Side-chain swaps in a minibinder against a bacterial cation transporter

The target was a bacterial cation transporter, or possibly one domain of it: MVFYRIKHHVPGRIKIEVPFIKGLSISALKELPPIPMPAGIKDVRPNPLTGSVVITYNHKDIDIVKYLEDIAFHLTTQNLMGTAGKIG

The starting minibinder was: SDYDGDYYTEDDELTEEEAKDVLEQLKTKFTPLADATLDGKTAQAFRDKDENYYYFYEDNGKYYLRMSIYKGPNYRPLLFYRADQ

This is the structural model for those sequences.
């Protein structure tokens, strides 16, 4: 189950919507469980007011779409999103 | 790469719907500051308790949010990255 949506993407910069971060404080964002960051990721900039995240990366070092899909699948199986909508 | 504490800043263009929602959140969640002037444009300014700054402004009929987020030397990762391991 995918928990994000690609909003805008050019080589080296991708903007995604991540609904579950919307409304969180910056402090709450910093307390989220860490996510593996392979060498190709340069910077991650969340906007909790809109629920958007901008990621800058080296497109020659990482397939950013595959990375995001792998992380989304991993987070779903770890039940990270369960605090927002777990049922049963 | 790594260094002592700093801020990162970027402007996000907002739709009209996002702008209404963002401004309401700024006014209800954060401390208003005196308006700022950004290249001759008036911006409503706000600060949260963690010394992050937010500027809401209009330019050529479009709405923008500038966020200056304090990263610090040991800030914790967000969803897709973390501080130096």
């Amino acid at each position: 189950m995918v928990f994000y949506r690609i909003k805008h993407h050019v080589p080296g910069r991708i903007k995604i919507e991540v609904p579950f971060i919307k409304g969180l404080s910056i402090s709450a964002l910093k307390e989220l469980p860490p996510i593996p960051m392979p060498a190709g990721i340069k910077d991650v900039r969340p906007n909790p007011l809109t629920g958007s995240v901008v990621i800058t990366y080296n497109h020659k070092d990482i397939d950013i779409v595959k990375y995001l899909e792998d992380i989304a699948f991993h987070l779903t199986t770890q039940n990270l999103m369960g605090t927002a909508g777990k049922i049963g | 790469s790594d260094y002592d504490g700093d801020y990162y800043t970027e402007d996000d263009e907002l739709t009209e719907e996002e702008a209404k929602d963002v401004l309401e959140q700024l006014k209800t969640k954060f401390t208003p500051l005196a308006d700022a002037t950004l290249d001759g444009k008036t911006a409503q300014a706000f600060r949260d308790k963690d010394e992050n700054y937010y500027y809401f402004y209009e330019d050529n009929g479009k709405y923008y949010l500038r966020m200056s987020i304090y990263k610090g030397p040991n800030y914790r990762p967000l969803l897709f990255y973390r501080a130096d391991q």

Every verdict on binding came from a predicted complex, so structures and outcomes alike were computed, not measured.

When V22Y was made in the starting binder, predicted binding fell sharply. Val22, in the binder's first helix, had rested against Leu49 in a target loop, and the mutant could not be placed reliably on the target. A tyrosine ring was probably too bulky for the space beside that leucine. The starting design remained the parent.

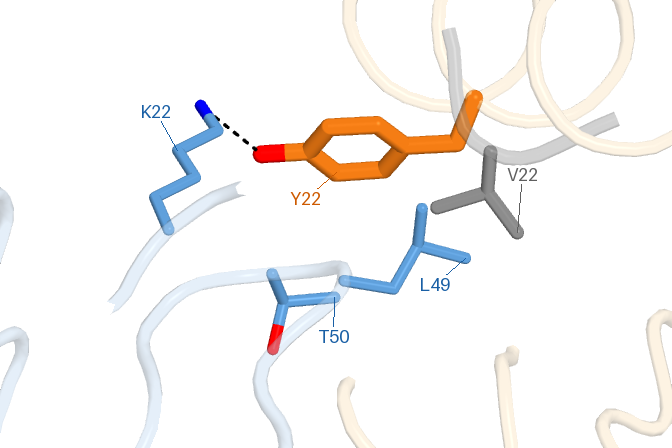
V22Y near target Lys22, Leu49 and Thr50, with the old side chain gray, the new one orange and target residues blue. These views use one predicted model apiece and draw its polar contacts as dashes; the text goes by what most predictions agree on, which may be fewer bonds.

Y8L, in the binder's first strand, gave a likely better binder than the parent. Tyr8 had lain against target Arg45, whereas Leu8 made no lasting contact, and binder Phe30 also came away from target Leu49. These lost contacts did not explain the gain. The mutant became the parent.

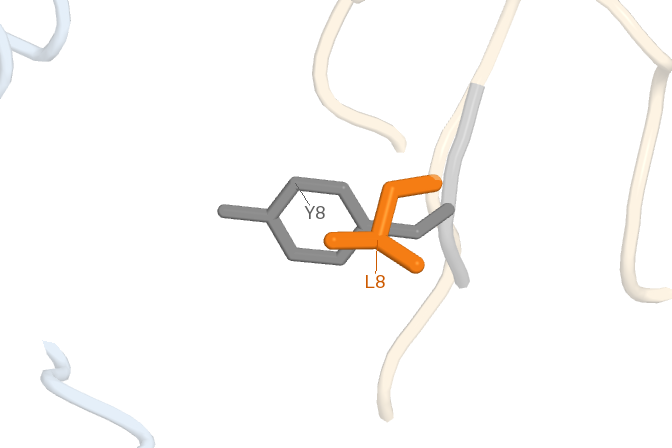
Y8L, with the old binder laid onto the new pose and no target residue near enough to draw.

Introducing L14K and L79R into binder loops brought a steep decline in predicted binding. Leu14 had only grazed target Thr50, and Leu79 had no stable partner in this parent, yet the mutant had no dependable binding pose. Replacing hydrophobic side chains with positive ones may have been costly near a target rich in lysine and arginine, but neither swap was isolated. Both were dropped.

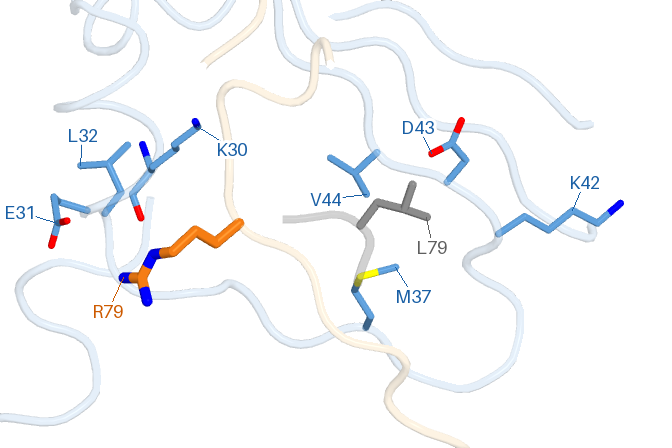
L79R, with the mutant laid onto the earlier pose, near target Lys30, Leu32, Met37, Lys42 and Val44.

With E18A in the binder's first helix and Y54A in its fourth strand, modelled binding went far down. Glu18 had formed a salt bridge with target Lys7 and leaned on Thr50, while Tyr54 had packed against target Leu49. Neither alanine held a target contact. Trimming both side chains plausibly loosened the grip around the target's Leu49 loop, though the share of each was unknown. The parent was kept.

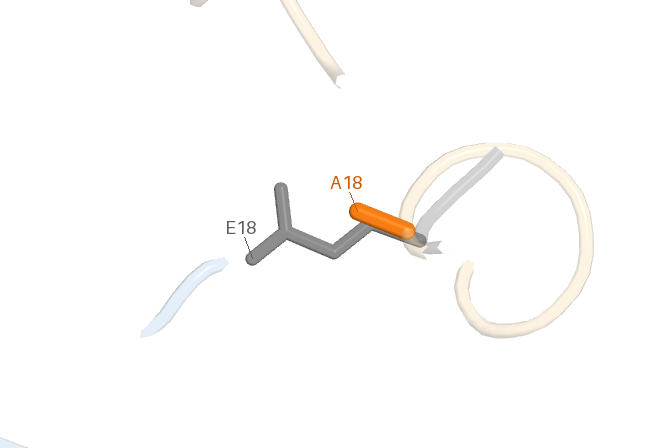
E18A, with the old binder laid onto the new pose and no target residue within drawing range.

The loop swaps D50H and A83M made a likely poorer binder than the parent and were discarded. Binder Asp50 had hydrogen-bonded to Ser27 in a target helix, which histidine merely brushed. Met83 sat against target Pro36 just as alanine had. The missing hydrogen bond was the more visible explanation, although a cost from the larger methionine could not be excluded.

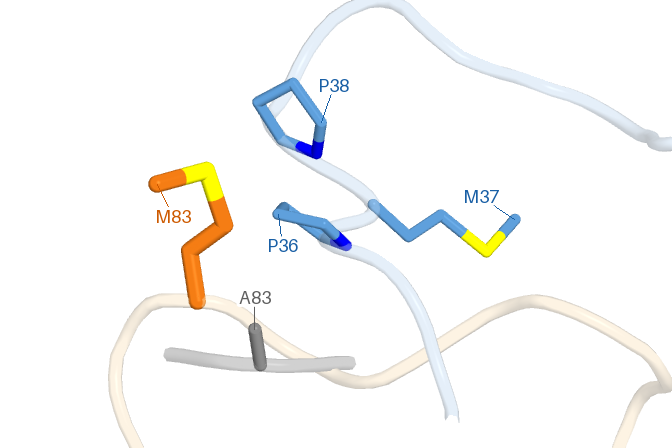
A83M beside target Pro36, Met37 and Pro38.

Introducing R76K and L79F into the binder's last loop produced no real shift in predicted binding. Lys76 lost the arginine's faint touch on target Lys30. Phe79 settled against target Pro34 and Ile35, a nonpolar patch suited to an aromatic ring, and binder Phe30 regained target Leu49. The added packing brought no net benefit, and the parent stayed.

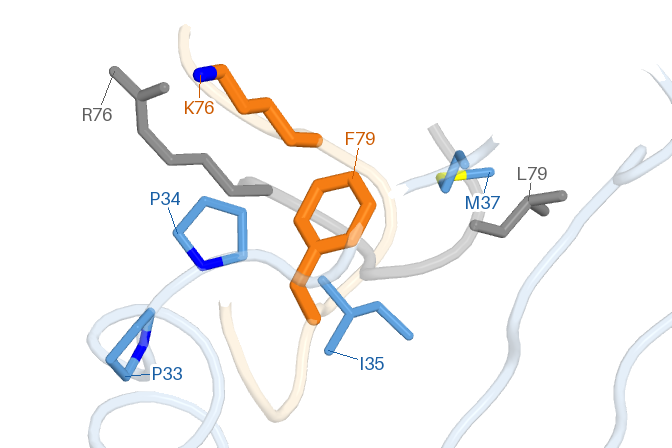
L79F and R76K, with the old binder laid onto the new pose, near target Pro33, Pro34, Ile35 and Met37.

When A34K was made in a binder loop, computed binding stayed put. Neither alanine nor lysine held any contact with the target, so the added length and charge presumably lay outside the interface. The swap was not carried forward.

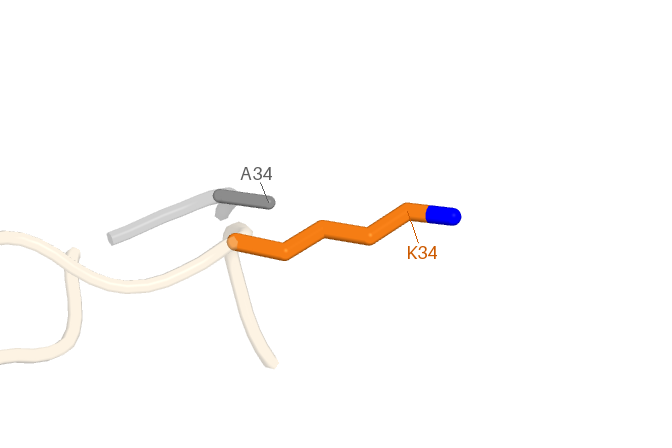
A34K, with no target residue close enough to draw.

V22L and Q25S, both in the first helix, gave a likely much poorer binder than the parent. Val22 and Gln25 had both pressed on target Leu49, and Gln25 had also hydrogen-bonded to its backbone. No reliable pose emerged for the mutant, which was set aside. Serine may have been too short for that bond, and leucine may have crowded the site, as suspected for tyrosine. The effects could not be separated.

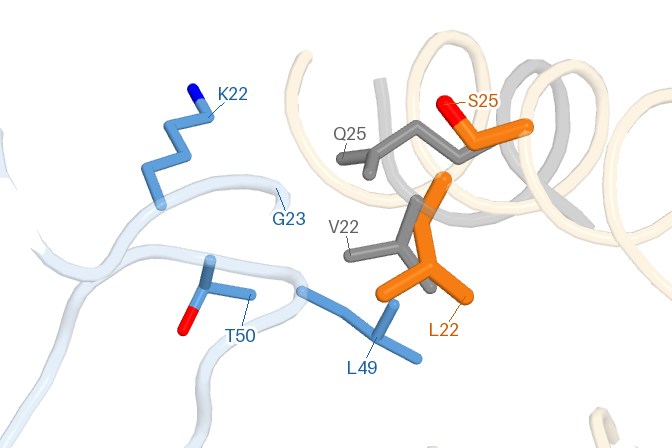
V22L and Q25S near target Lys22, Gly23, Leu49 and Thr50.

Introducing E18S and L79D led to a decline in expected binding. Ser18 lacked the salt bridge to target Lys7 and scarcely reached Thr50. Asp79, like the leucine before it, had no regular partner, while binder Arg82 picked up target Met37. Either the short, neutral residue at 18 or a charge in the binder's hydrophobic stretch around 79 could have been responsible. Neither swap was kept.

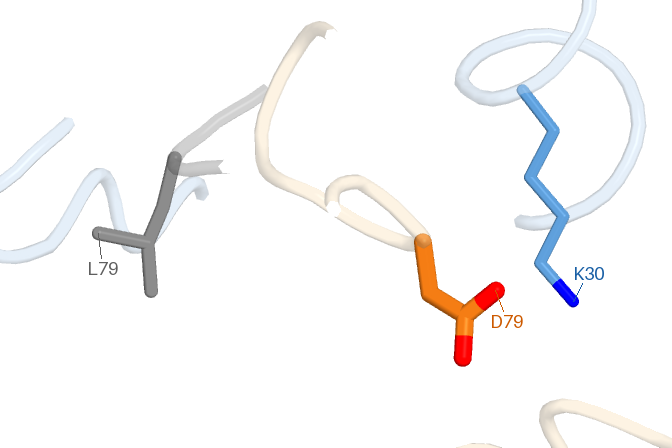
L79D near target Lys30, with the old binder laid onto the new pose.

With E10Y in the binder's first strand, predicted binding went up. Glu10 had packed against target Arg45 and formed a salt bridge with it. Tyr10 gave up the charge pairing but kept the packing, extended it to target Pro46 and hydrogen-bonded to that proline's backbone. A broad ring with a polar tip apparently suited this target strand better. Elsewhere, binder Asp12 gained packing on target Asn47 and binder Pro77 on target Met37, while binder Tyr54 left target Leu49. This mutant became the parent.

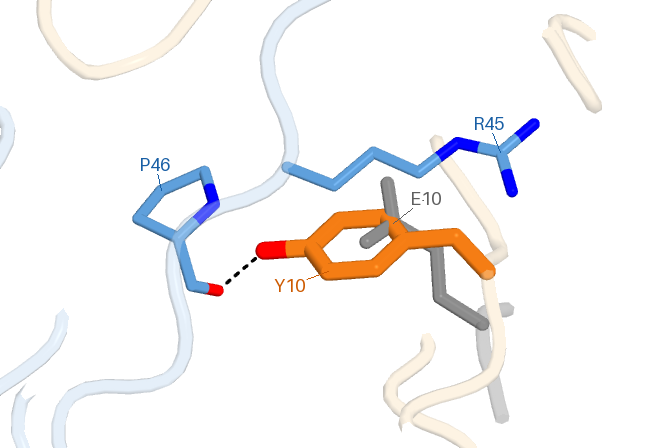
E10Y beside target Arg45 and Pro46.

L26F in the first helix and F30P in the following loop yielded a likely poorer binder than the parent. Leu26 had fitted against target Leu49, which Phe26 only skimmed, and Pro30 lost the light touch that Phe30 had on the same residue. New contacts, including binder Asp12 with target Ser52 and binder Glu18 with target Lys15, did not compensate. A poorer hydrophobic fit around Leu49 was a reasonable inference, and the pair was dropped.

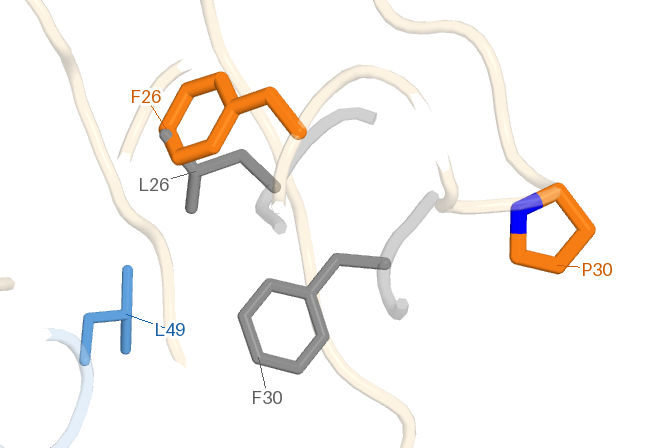
L26F and F30P near target Leu49.

Introducing N52Q into the binder's fourth strand left modelled binding about where it was. Asparagine and glutamine both lay against Ile26 in a target helix, suggesting that the site had room for a longer amide but nothing more to offer it. The parent kept Asn52.

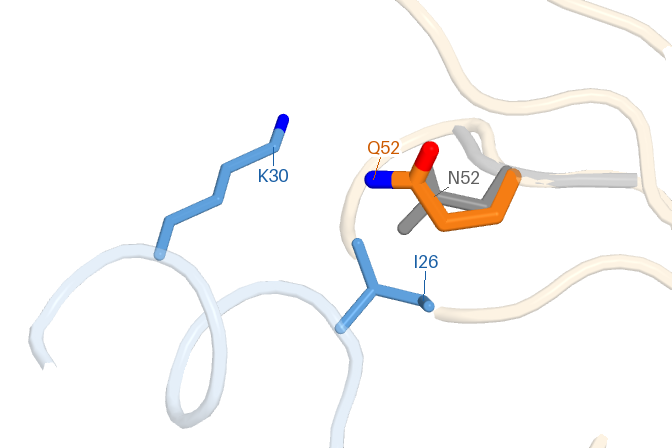
N52Q near target Ile26 and Lys30.

When D12E and L26A were made together, predicted binding went down. In the binder's first strand, Glu12 preserved the salt bridge to target Lys15 and the hydrogen bond to Asn47, and added packing on Lys15. Ala26 no longer reached target Leu49, although binder Phe30 and Tyr54 now did, and binder Glu18 slipped off target Thr50. The loss of the leucine was a plausible cause, but D12E could have contributed. The parent was unchanged.

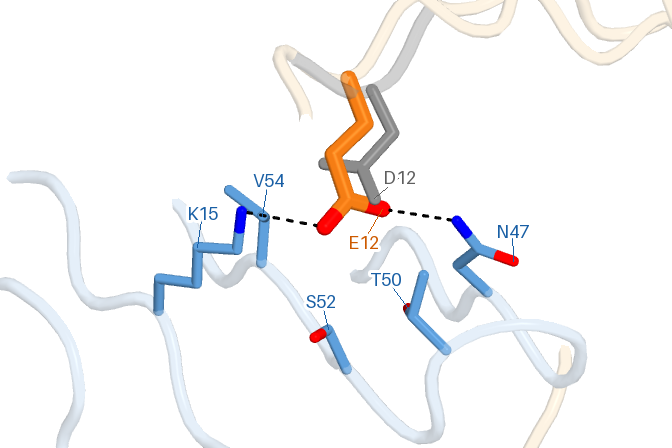
D12E among target Lys15, Asn47, Thr50, Ser52 and Val54.

Y53K in the fourth strand and K71L in the last loop gave a likely better binder than the parent. Position 53 had no lasting target contact before or after, and Leu71 grazed target Lys30 much as lysine had. Elsewhere, binder Asp2 gained a salt bridge with target Arg45, and binder Leu8 packed against that arginine. Binder Leu78 traded target Lys30 and Pro46 for Pro34, and binder Pro77 left target Met37. Removing a positive charge near Lys30 may have helped, but neither swap could be credited alone. Both were carried into the new parent.

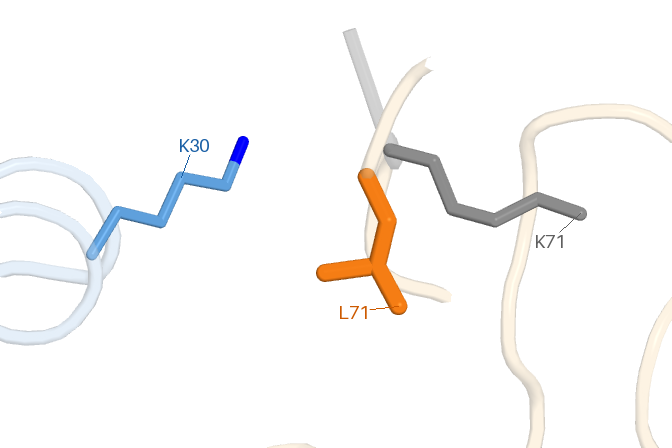
K71L beside target Lys30.

Introducing E18Y and L79K brought a decline in computed binding, and the binder shifted on the target. Tyr18 stayed against target Thr50 but exchanged the Lys7 salt bridge for a hydrogen bond to target Glu17. Leu79 had rested on target Pro46 in this parent, whereas Lys79 lay against Met37. Binder Leu78 lost target Pro34 and Ile35, and binder Leu8 lost target Arg45. Losing the acid at 18 and placing a charge at 79 were again both candidates, and both swaps were discarded.

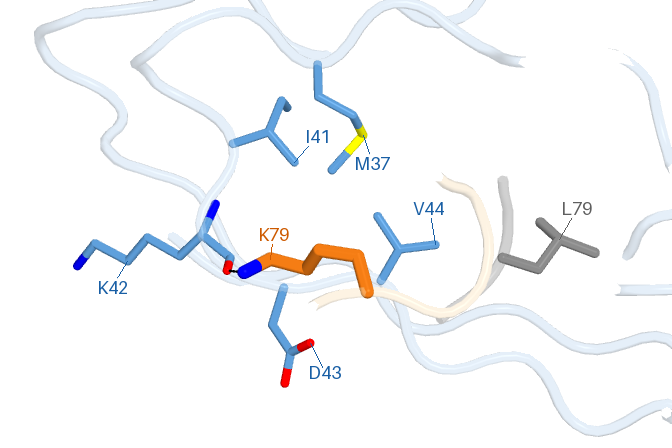
L79K, with the old binder laid onto the new pose, near target Met37, Ile41, Lys42, Asp43 and Val44.

With Y81F in the binder's last loop, expected binding held level. Tyr81 had packed against target Met37, Ile41, Lys42 and Val44, with backbone hydrogen bonds to Val44 and Arg45. Phe81 instead lay on target Pro46. Its neighbours rearranged, with Leu79 taking over target Pro34 and Ile35 from Leu78, and Phe80 reaching target Leu32. The loop seemed able to trade one set of hydrophobic contacts for another. Tyr81 was retained.

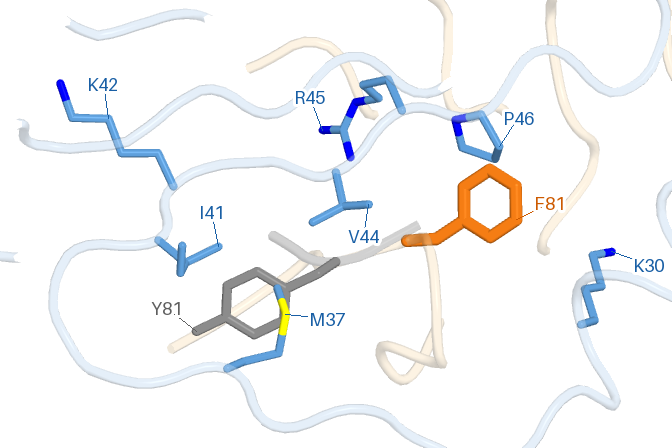
Y81F near target Lys30, Met37, Ile41, Lys42, Val44, Arg45 and Pro46.

L71F in the binder came out likely on par with the parent. The ring packed against target Lys30, which leucine had only brushed, but the salt bridge between binder Asp2 and target Arg45 disappeared. The gain and loss may have cancelled, and Leu71 stayed.

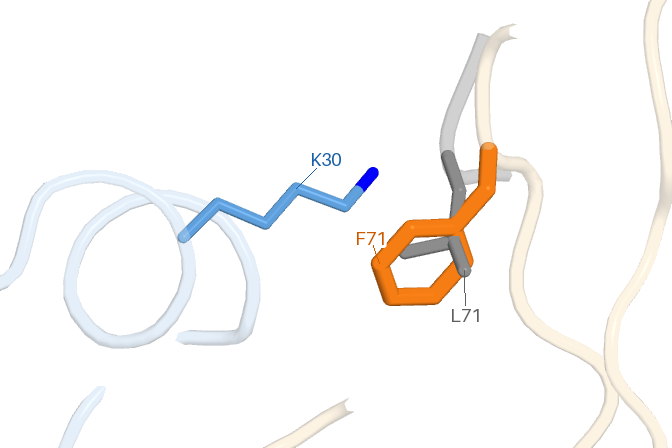
L71F beside target Lys30.

Introducing E18D into the binder's first helix caused no clear shift in predicted binding. The shorter aspartate kept its packing on target Thr50 but lost the salt bridge to Lys7. That bridge therefore looked dispensable, at least while an acid remained near this positive part of the target, and its loss alone was unlikely to explain the earlier declines involving position 18. The parent kept Glu18.

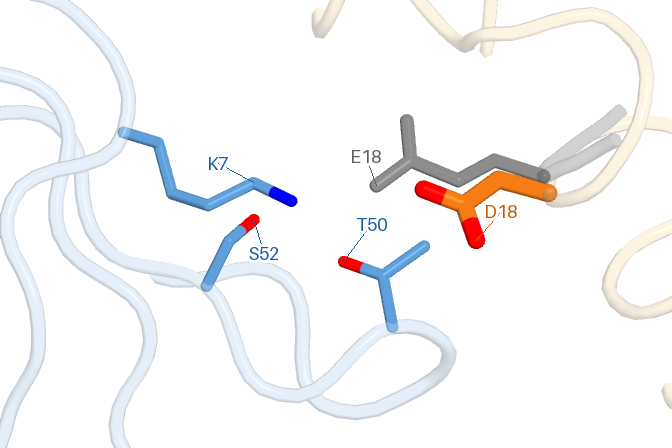
E18D near target Lys7, Thr50 and Ser52.

When D12E was combined with R82I in the last loop, modelled binding dropped. Glu12 kept its links to target Lys15 and Asn47 and added a hydrogen bond to Thr50. Ile82 removed a positive charge from beside target Arg45 and packed on Pro36. These seemingly favorable changes did not explain the decline. Farther off, binder Leu8 lost target Arg45 and binder Leu78 moved from target Pro34 and Ile35 to Lys30, which may have mattered more. The pair was not kept.

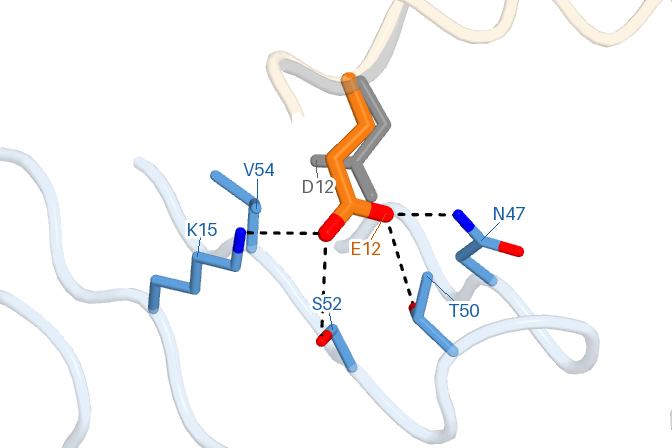
D12E near target Lys15, Asn47, Thr50, Ser52 and Val54.

The best design carried Y8L, E10Y, Y53K and K71L, and was predicted to bind far better than the start, with a confidently modelled interface: SDYDGDYLTYDDELTEEEAKDVLEQLKTKFTPLADATLDGKTAQAFRDKDENKYYFYEDNGKYYLRMSIYLGPNYRPLLFYRADQ

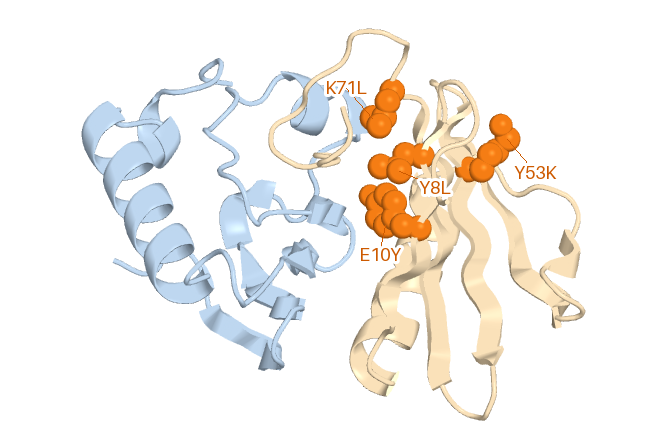
The final complex, with the target pale blue, the binder pale orange and side chains that differ from the start as orange spheres.

The predictions favored a close, largely hydrophobic fit around target Leu49, supplied by binder Val22, Leu26 and Phe30, with Gln25 bonding to the target backbone. Both mutants that enlarged position 22 fared far worse, and both that changed Leu26 fared worse, although only V22Y was tested alone.

Along target Arg45 and Pro46, the models preferred tyrosine to glutamate at binder position 10 and, for unclear reasons, leucine to tyrosine at 8. Binder Asp12, Glu18 and Asp21 met target Lys15, Lys7 and Lys22, respectively. Either acid served at 18, whereas the double mutants that removed that acid or lengthened Asp12 all lost predicted binding.

At the target helix, binder Asp50 bonded to Ser27, either amide at binder position 52 covered Ile26, and leucine or phenylalanine at binder position 71 did equally well near Lys30. The binder's loop from Leu78 to Tyr81 covered the target's nonpolar surface and tolerated phenylalanine at 79 or 81, while every mutant with a charge at 79 fared worse, always alongside another swap. Overall, the predictions favored keeping that loop hydrophobic and the acids in place, and avoiding extra bulk at 22, a resized side chain at 26 or a charge at 79.